# Antibody Fv design against a Bacteroidota DUF4377 domain-containing protein

Target: MRKYLFSALLLALVAVVSCNKDKNLVKATVVDTGDLASGGCGYLLKLEGEDKPVRPSNLPTAYMHEGFKVKVKFDRDGGGEVCSIYPKYDFIEIIQLTIIKPDLD

Starting Fv, heavy (HC) and light (LC) chains, each numbered sequentially: VH: EVQLQQSGAELVKPGASVKLSCKASGYDDDDSAIHWVKQRPGQGLEWIGLIFLGLDLTYYNEKFKTRATLTVDKSSSTAYMQLSSLTSEDSAVYYCAREGELINDSAVDVWGTGTTVTVSS VL: QIVLTQSPALMAASPGEKVTITCSVSSSLYGGSLHWYQQKSETSPKPWIYGASNLFSGVPIRFSGSGSGTSYSLTISSLEAEDAATYYCQQTYQLPTTFGGGTKLEIK

A model of the two together, with the target as the first chain:
């Protein structure tokens, strides 16, 4: 009983601390849609909880990899552009990243 | 303050290999990416590749992919670059550089001291 | 891959003059993916300007950056002797990330 109580309390404390540190970050996955010059839409972020991906104007080179799981903070100003190879997502919103880090959770 | 300390100068023969080190100190951030950049005497900068300090994830410039190997020792926060089949064209200063977590810059924000490699023919 | 062409490759100017260095890019970039570095003789490059127009901490306010698409510039409003260096532009819009050939700025 005491061993299980300590283990459960420790796990709950670690989970609470971890959530508080990252509460303003959004989970996302990097999607490589091909280079803009070749008719692609560039690197996009599939944000958790949103159906339509966004394009970061400033994705760092280290994160330019299909399927990269990340946590991000960003600014949006409502701007974007048309990308015809994704008809479901004709308008791709452009965002400015302020934080990006690997999602190791 | 974050610093990148690079290994000392290397004098090597054509056809040999060299292994350069880049130790991160003053800031132990396993989320950091380390870039490697070549600069020949009196020439510009050429990107070799990158590796994450806390992940076994690497990217290479295709020009260097067959001769360069990037590795990391996570316990010491040290990145390594091994370059094989050396020629006189490889005589250069090799920099390591950190890509920061704050992304407004997408640029590398800390540069190492550089390691001079001289390939004597 | 994206080619960055800096102009001029070499220039000299007197203290107090306005200096402009250009970086032409072979494909249009979005803002935030073009950066500048200062390198003095015998030293490592220093981060200078990021996202085309934002100064890194400690960079004197006489420096500015501008541009979009395929044309970018670094400007020094009133040259000082300590500004003698080689300046490099870099794109991080796509892999492989690439650098310009540099502009060496000398004091007359």
């Amino acid at each position: 009983m005491r061993k299980y109580l300590f283990s459960a309390l420790l796990l709950a404390l670690v989970a609470v601390v971890s959530c508080n540190k990252d509460k303003n970050l959004v989970k996302a996955t990097v999607v490589d849609t091909g280079d803009l010059a070749s008719g692609g839409c560039g690197y996009l972020l599939k944000l958790e909880g949103e159906d339509k991906p966004v394009r970061p104007s400033n994705l760092p080179t280290a994160y330019m990899h299909e399927g990269f799981k990340v946590k991000v903070k960003f600014d949006r100003d409502g701007g974007g552009e048309v990308c015809s190879i994704y008809p479901k997502y004709d308008f791709i919103e452009i965002i400015q990243l302020t934080i990006i880090k690997p999602d190791l959770d | 303050e974050v610093q990148l300390q690079q290994s000392g100068a290397e004098l090597v023969k054509p056809g040999a290999s060299v292994k350069l080190s880049c130790k991160a100190s003053g800031y132990d951030d396993d989320d950091s990416a380390i870039h490697w950049v070549k600069q020949r005497p009196g020439q510009g900068l050429e990107w070799i590749g990158l590796i994450f300090l806390g992940l076994d994830l690497t990217y290479y410039n295709e020009k260097f992919k067959t001769r360069a190997t990037l590795t990391v020792d996570k316990s010491s926060s040290t990145a390594y670059m091994q370059l094989s089949s050396l020629t006189s064209e490889d005589s250069a200063v090799y920099y390591c550089a950190r890509e920061g977590e704050l992304i407004n810059d997408s640029a590398v924000d800390v540069w190492g001291t550089g390691t001079t490699v001289t390939v004597s023919s | 891959q994206i080619v960055l062409t800096q102009s001029p490759a070499l220039m000299a100017a007197s203290p107090g003059e306005k200096v402009t260095i250009t970086c032409s890019v072979s494909s249009s970039l979005y803002g935030g993916s073009l950066h500048w570095y200062q390198q003095k003789s015998e030293t490592s490059p220093k981060p200078w300007i990021y996202g085309a127009s934002n100064l890194f901490s400690g960079v004197p306010i006489r420096f500015s950056g501008s541009g979009s698409g395929t044309s970018y510039s670094l400007t020094i409003s009133s040259l000082e002797a300590e500004d003698a260096a080689t300046y490099y532009c870099q794109q991080t819009y796509q892999l492989p990330t690439t650098f310009g050939g540099g502009t060496k700025l000398e004091i007359k």

All structures and outcomes here are a model's predictions, plausible but untested by measurement.

## The CDR loops

The first variant has leucine in place of HC Tyr59 (CDR-H2), phenylalanine in place of HC Glu99 (CDR-H3) and serine in place of LC Gly32 (CDR-L1). The starting design, our initial template, has no reliable pose from which to read contacts. The predicted verdict is reduced binding. The variant also lacks a dependable pose, leaving the cause unclear.

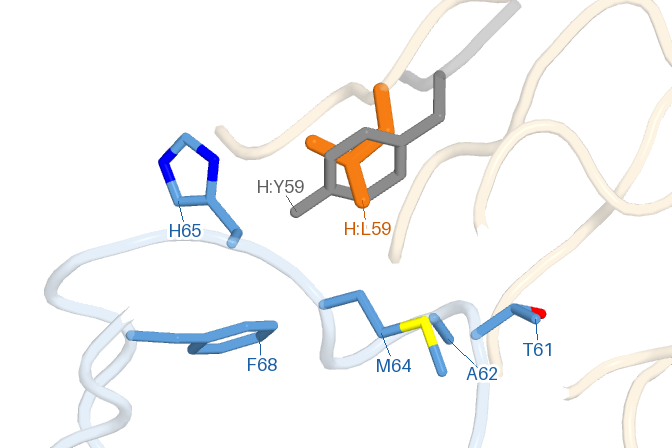
Leucine in place of HC Tyr59 near target Ala62 and His65, with old side chains gray, new ones orange and target residues blue. Throughout, dashed lines are the polar contacts of just the one model drawn; the text follows the consensus of the predictions, so the two can differ.

Next comes glycine in place of HC Ser106 (CDR-H3), whose contacts are likewise unknown. This variant's modelled grip is far tighter than before, and it becomes the template. A pose emerges, yet Gly106 makes no lasting contact. Glycine's backbone freedom may let the loop adopt a shape that fits.

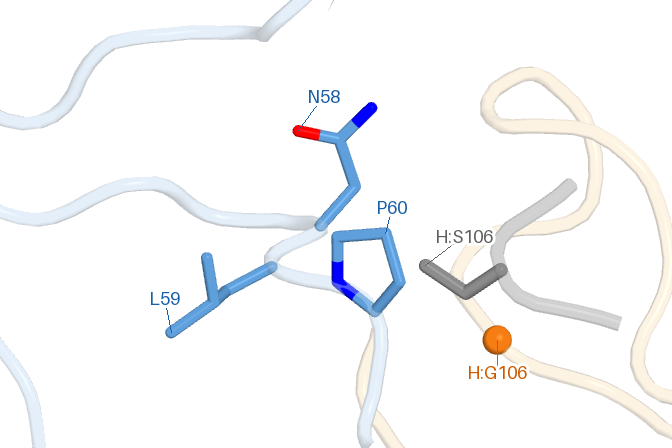
Glycine in place of HC Ser106, with target Asn58, Leu59 and Pro60.

LC Thr92 (CDR-L3) grazes target Thr61 and Met64. Note on asparagine in its place: predicted binding goes down sharply. The pose becomes uncertain. So light a contact hardly explains this, but threonine's branched side chain may support the loop.

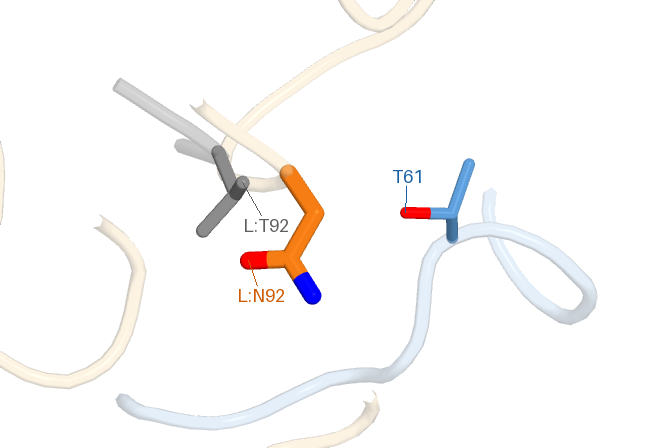
Asparagine in place of LC Thr92, with target Thr61.

## CDR-H2 and the Arg55 patch

Three substitutions come together: leucine in place of HC Gly54, phenylalanine in place of LC Tyr30 and serine in place of LC Gly32. Gly54 has no stable contact, Tyr30 rests against target Arg55 and Glu81, and Gly32 brushes target Ser57. Predicted affinity goes up, making this the template.

The pose shifts. HC Leu54 and Phe52 reach target Pro102, LC Phe30 meets target Arg55, Ser57 and Ile94, and LC Ser32 hydrogen-bonds to the Ser57 backbone. HC His35 and Glu99 give up packing around target Thr61. The added nonpolar contact and hydrogen bond could both help, but no substitution can be credited alone.

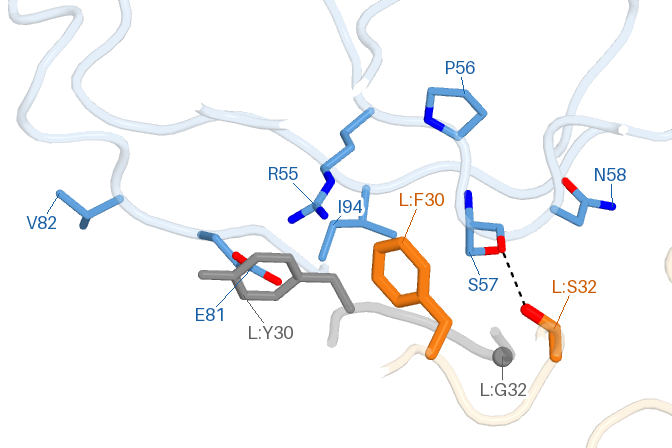
Phenylalanine in place of LC Tyr30 and serine in place of LC Gly32, with target Arg55, Ser57 and Ile94.

With glutamate in place of HC Asp56, which has no regular target partner, computed affinity stands about level with the template's. The longer acid finds no partner either, and the template stays.

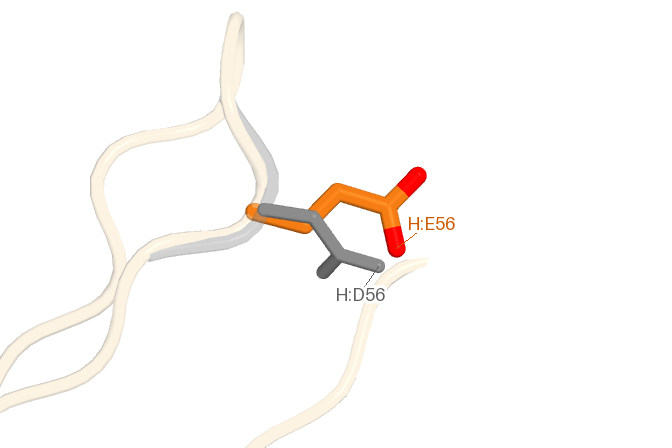
Glutamate in place of HC Asp56, with no target residue close enough to draw.

LC Tyr93 (CDR-L3) lies against target Arg55 and hydrogen-bonds to it. If we introduce isoleucine in its place, the model shows tighter binding, and this becomes the template. Ile93 contacts target Leu36, and LC Gln94 gains a hydrogen bond to that residue's backbone. These gains apparently outweigh losing the Arg55 interactions, HC Glu99's bond to the target Thr61 backbone and LC Thr92's packing on Thr61.

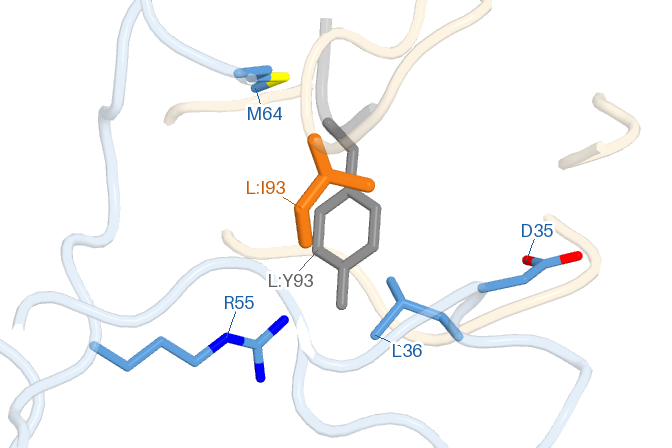
Isoleucine in place of LC Tyr93, with target Leu36 and Arg55.

## CDR-H3 and the Phe68 face

HC Ile103 (CDR-H3) makes no sustained contact. The predicted verdict on valine in its place is essentially unchanged binding, so the template stays. Valine is equally unengaged, though LC Thr92 regains target Thr61.

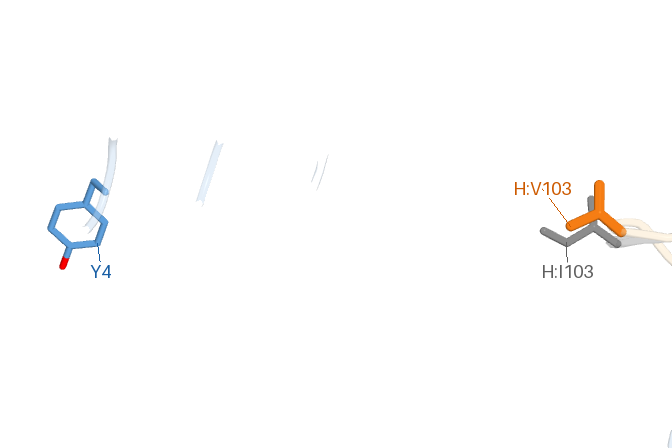
Valine in place of HC Ile103, with target Tyr4.

Another variant combines methionine in place of HC Leu55, tryptophan in place of LC Phe30 and valine in place of LC Leu95. On the target, Leu55 touches Phe68 and Pro102; Phe30 touches Arg55, Ser57 and Ile94; and Leu95 touches Thr61 and Met64. The modelled grip is far looser than before.

Met55 and Val95 keep those partners, while Trp30 retains only Arg55. The larger ring may fit poorly, although any of the three could be responsible. New hydrogen bonds from HC Glu99 and Asp105 do not compensate.

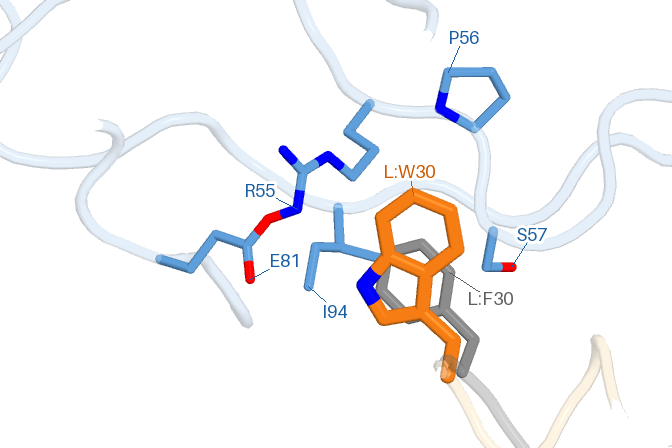
Tryptophan in place of LC Phe30, with target Arg55, Ser57 and Ile94.

HC Phe52 (CDR-H2) nestles against target Ala62, Tyr63, Phe68 and Pro102. Note on aspartate in its place: predicted binding goes down steeply. Asp52 holds none of these contacts, and HC Glu99's gains at target Thr61 do not make up for them. A short, charged side chain probably cannot replace a ring on this largely nonpolar surface.

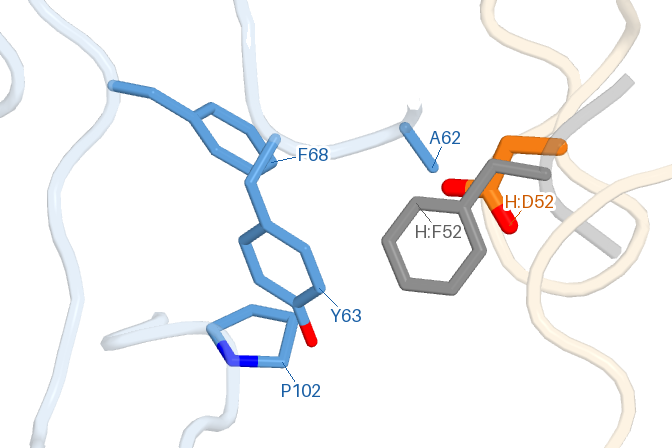
Aspartate in place of HC Phe52, with target Ala62, Tyr63, Phe68 and Pro102.

Next are glutamate in place of HC Asp31 (CDR-H1), leucine in place of HC Glu101 and isoleucine in place of HC Leu102. The first two have no consistent contacts, while Leu102 sits against target Pro60, Leu97, Thr98 and Ile99. Predicted affinity stays about the same, and the template is kept.

Ile102 trades target Ile99 for Ile100, Glu31 skims target Ile100 and Lys101, and Leu101 skims target Pro60 and Ala62. Similar packing plus glancing contacts would explain the small difference.

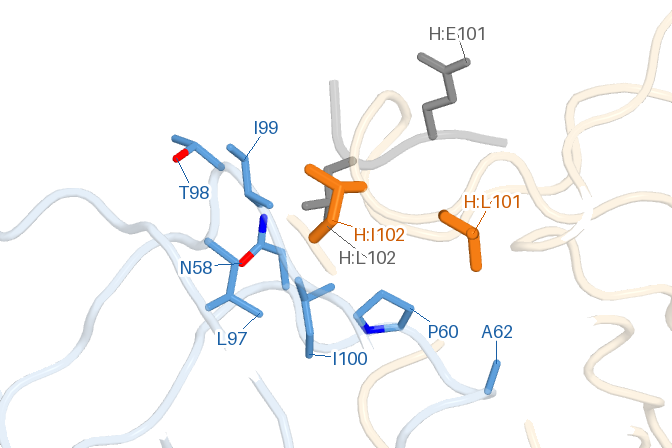
Isoleucine in place of HC Leu102 and leucine in place of HC Glu101, with target Pro60, Ala62 and Leu97 to Ile100.

## The Leu36 loop and the HC side

LC Ile93 contacts target Leu36. With leucine in its place, computed affinity stands far below the template's, and no trustworthy pose remains. The two are isomers, so shape seems to matter more than hydrophobicity. Since tyrosine also supports a pose, isoleucine's branching near the backbone cannot be a strict requirement.

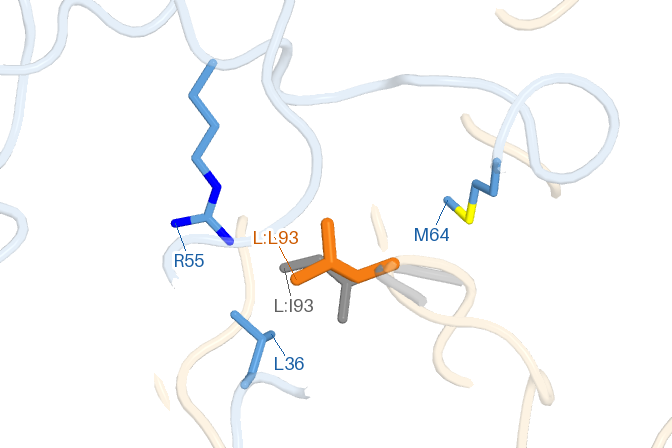
Leucine in place of LC Ile93, laid onto the template's pose, with target Leu36, Arg55 and Met64.

HC Leu55 and Leu57 both touch target Phe68, with Leu55 also reaching Pro102, and LC Phe30 covers the target's Arg55 patch. If we introduce glutamine in place of Leu55, tryptophan in place of Leu57 and lysine in place of Phe30, the model shows much looser binding.

The pose moves. Trp57 adds target Met64 and a hydrogen bond to His65, while Lys30 leaves for target Leu36. HC Phe52, Leu54 and Gln55 all lose target Pro102, and HC Leu50 loses Ala62, despite new contacts from HC Asp31 and Glu99. Disrupted nonpolar packing or repulsion between lysine and Arg55 could contribute; the effects cannot be separated.

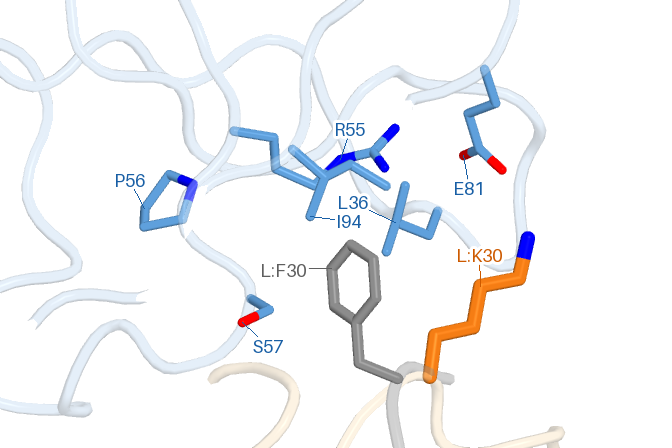
Lysine in place of LC Phe30, with target Leu36, Arg55, Ser57 and Ile94.

The predicted verdict on tryptophan in place of the unengaged HC Ile103 is roughly unchanged binding, and the template stays. Even this large ring finds no firm contact, suggesting that size matters little here.

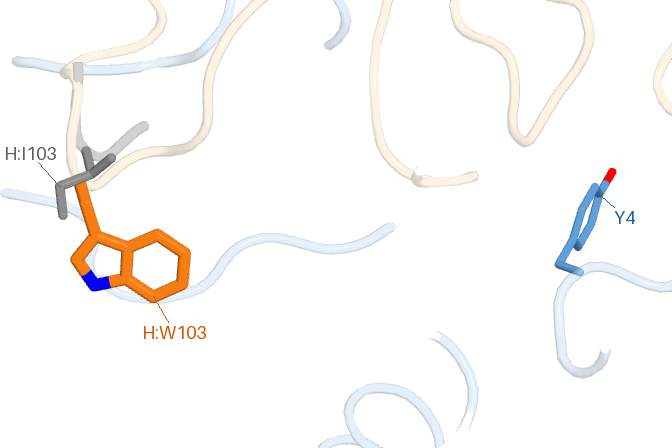
Tryptophan in place of HC Ile103, with target Tyr4.

HC Tyr59 lies against target Ala62 and His65 and hydrogen-bonds to the Ala62 backbone. With valine in its place, the modelled grip is looser than before. Valine loses these contacts, presumably lacking the reach and hydroxyl, and contacts around target Thr61 rearrange. The earlier leucine variant also fared worse, though with other substitutions and no reliable pose.

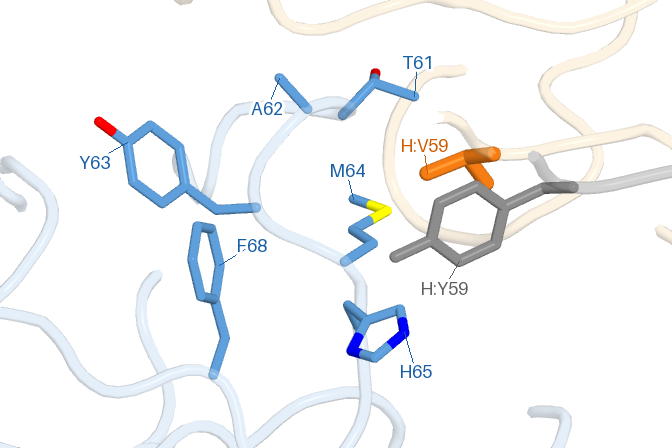
Valine in place of HC Tyr59, with target Ala62 and His65.

LC Ser27 (CDR-L1) just reaches target Leu36 and Ala37. Note on arginine in its place: predicted binding goes down. Yet Arg27 packs against both and hydrogen-bonds to the Leu36 backbone, so the contacts do not explain the loss.

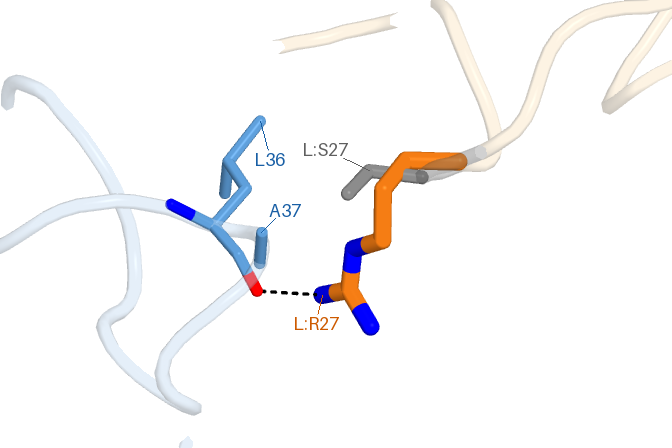
Arginine in place of LC Ser27, with target Leu36 and Ala37.

## The interface as a whole

The best design carries HC Leu54 and Gly106 with LC Phe30, Ser32 and Ile93. It has a confident modelled interface and is predicted to bind far better than the start.

Its sequence: VH: EVQLQQSGAELVKPGASVKLSCKASGYDDDDSAIHWVKQRPGQGLEWIGLIFLLLDLTYYNEKFKTRATLTVDKSSSTAYMQLSSLTSEDSAVYYCAREGELINDGAVDVWGTGTTVTVSS VL: QIVLTQSPALMAASPGEKVTITCSVSSSLFGSSLHWYQQKSETSPKPWIYGASNLFSGVPIRFSGSGSGTSYSLTISSLEAEDAATYYCQQTIQLPTTFGGGTKLEIK

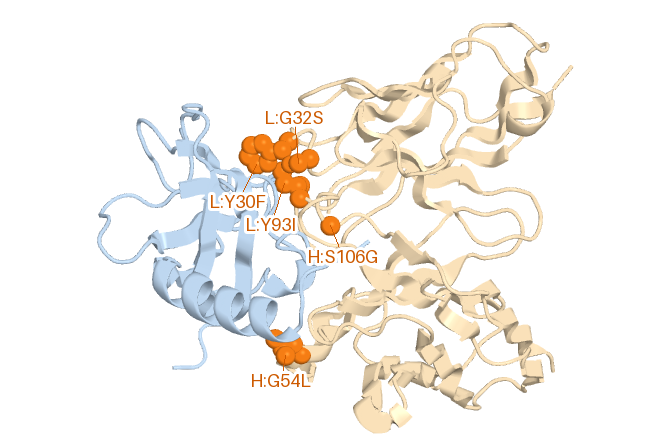
The final complex, with the target pale blue, the binder pale orange and side chains that differ from the start as orange spheres.

The predictions favor nonpolar cover for target Ala62, Tyr63, Phe68 and Pro102: an aromatic ring at HC 52, surrounded by leucines at 50, 54, 55 and 57. They also favor tyrosine at HC 59, a branched aliphatic residue at HC 102 against target Pro60 and Leu97, and glycine at HC 106.

On the LC, they favor isoleucine at 93 against target Leu36 and threonine at 92. Phe30 and Leu95 add packing, although neither is tested alone. Small or polar side chains supply the hydrogen bonds: LC Ser32 and Ser33 to target Ser57, LC Gln94 to Asp35 and Leu36, and HC Glu99 to Thr61.

HC 56 and 103 tolerate the substitutions tried. The model argues against aspartate at HC 52, valine at HC 59, arginine at LC 27, asparagine at LC 92 and leucine at LC 93, and, less directly, against tryptophan or lysine at LC 30.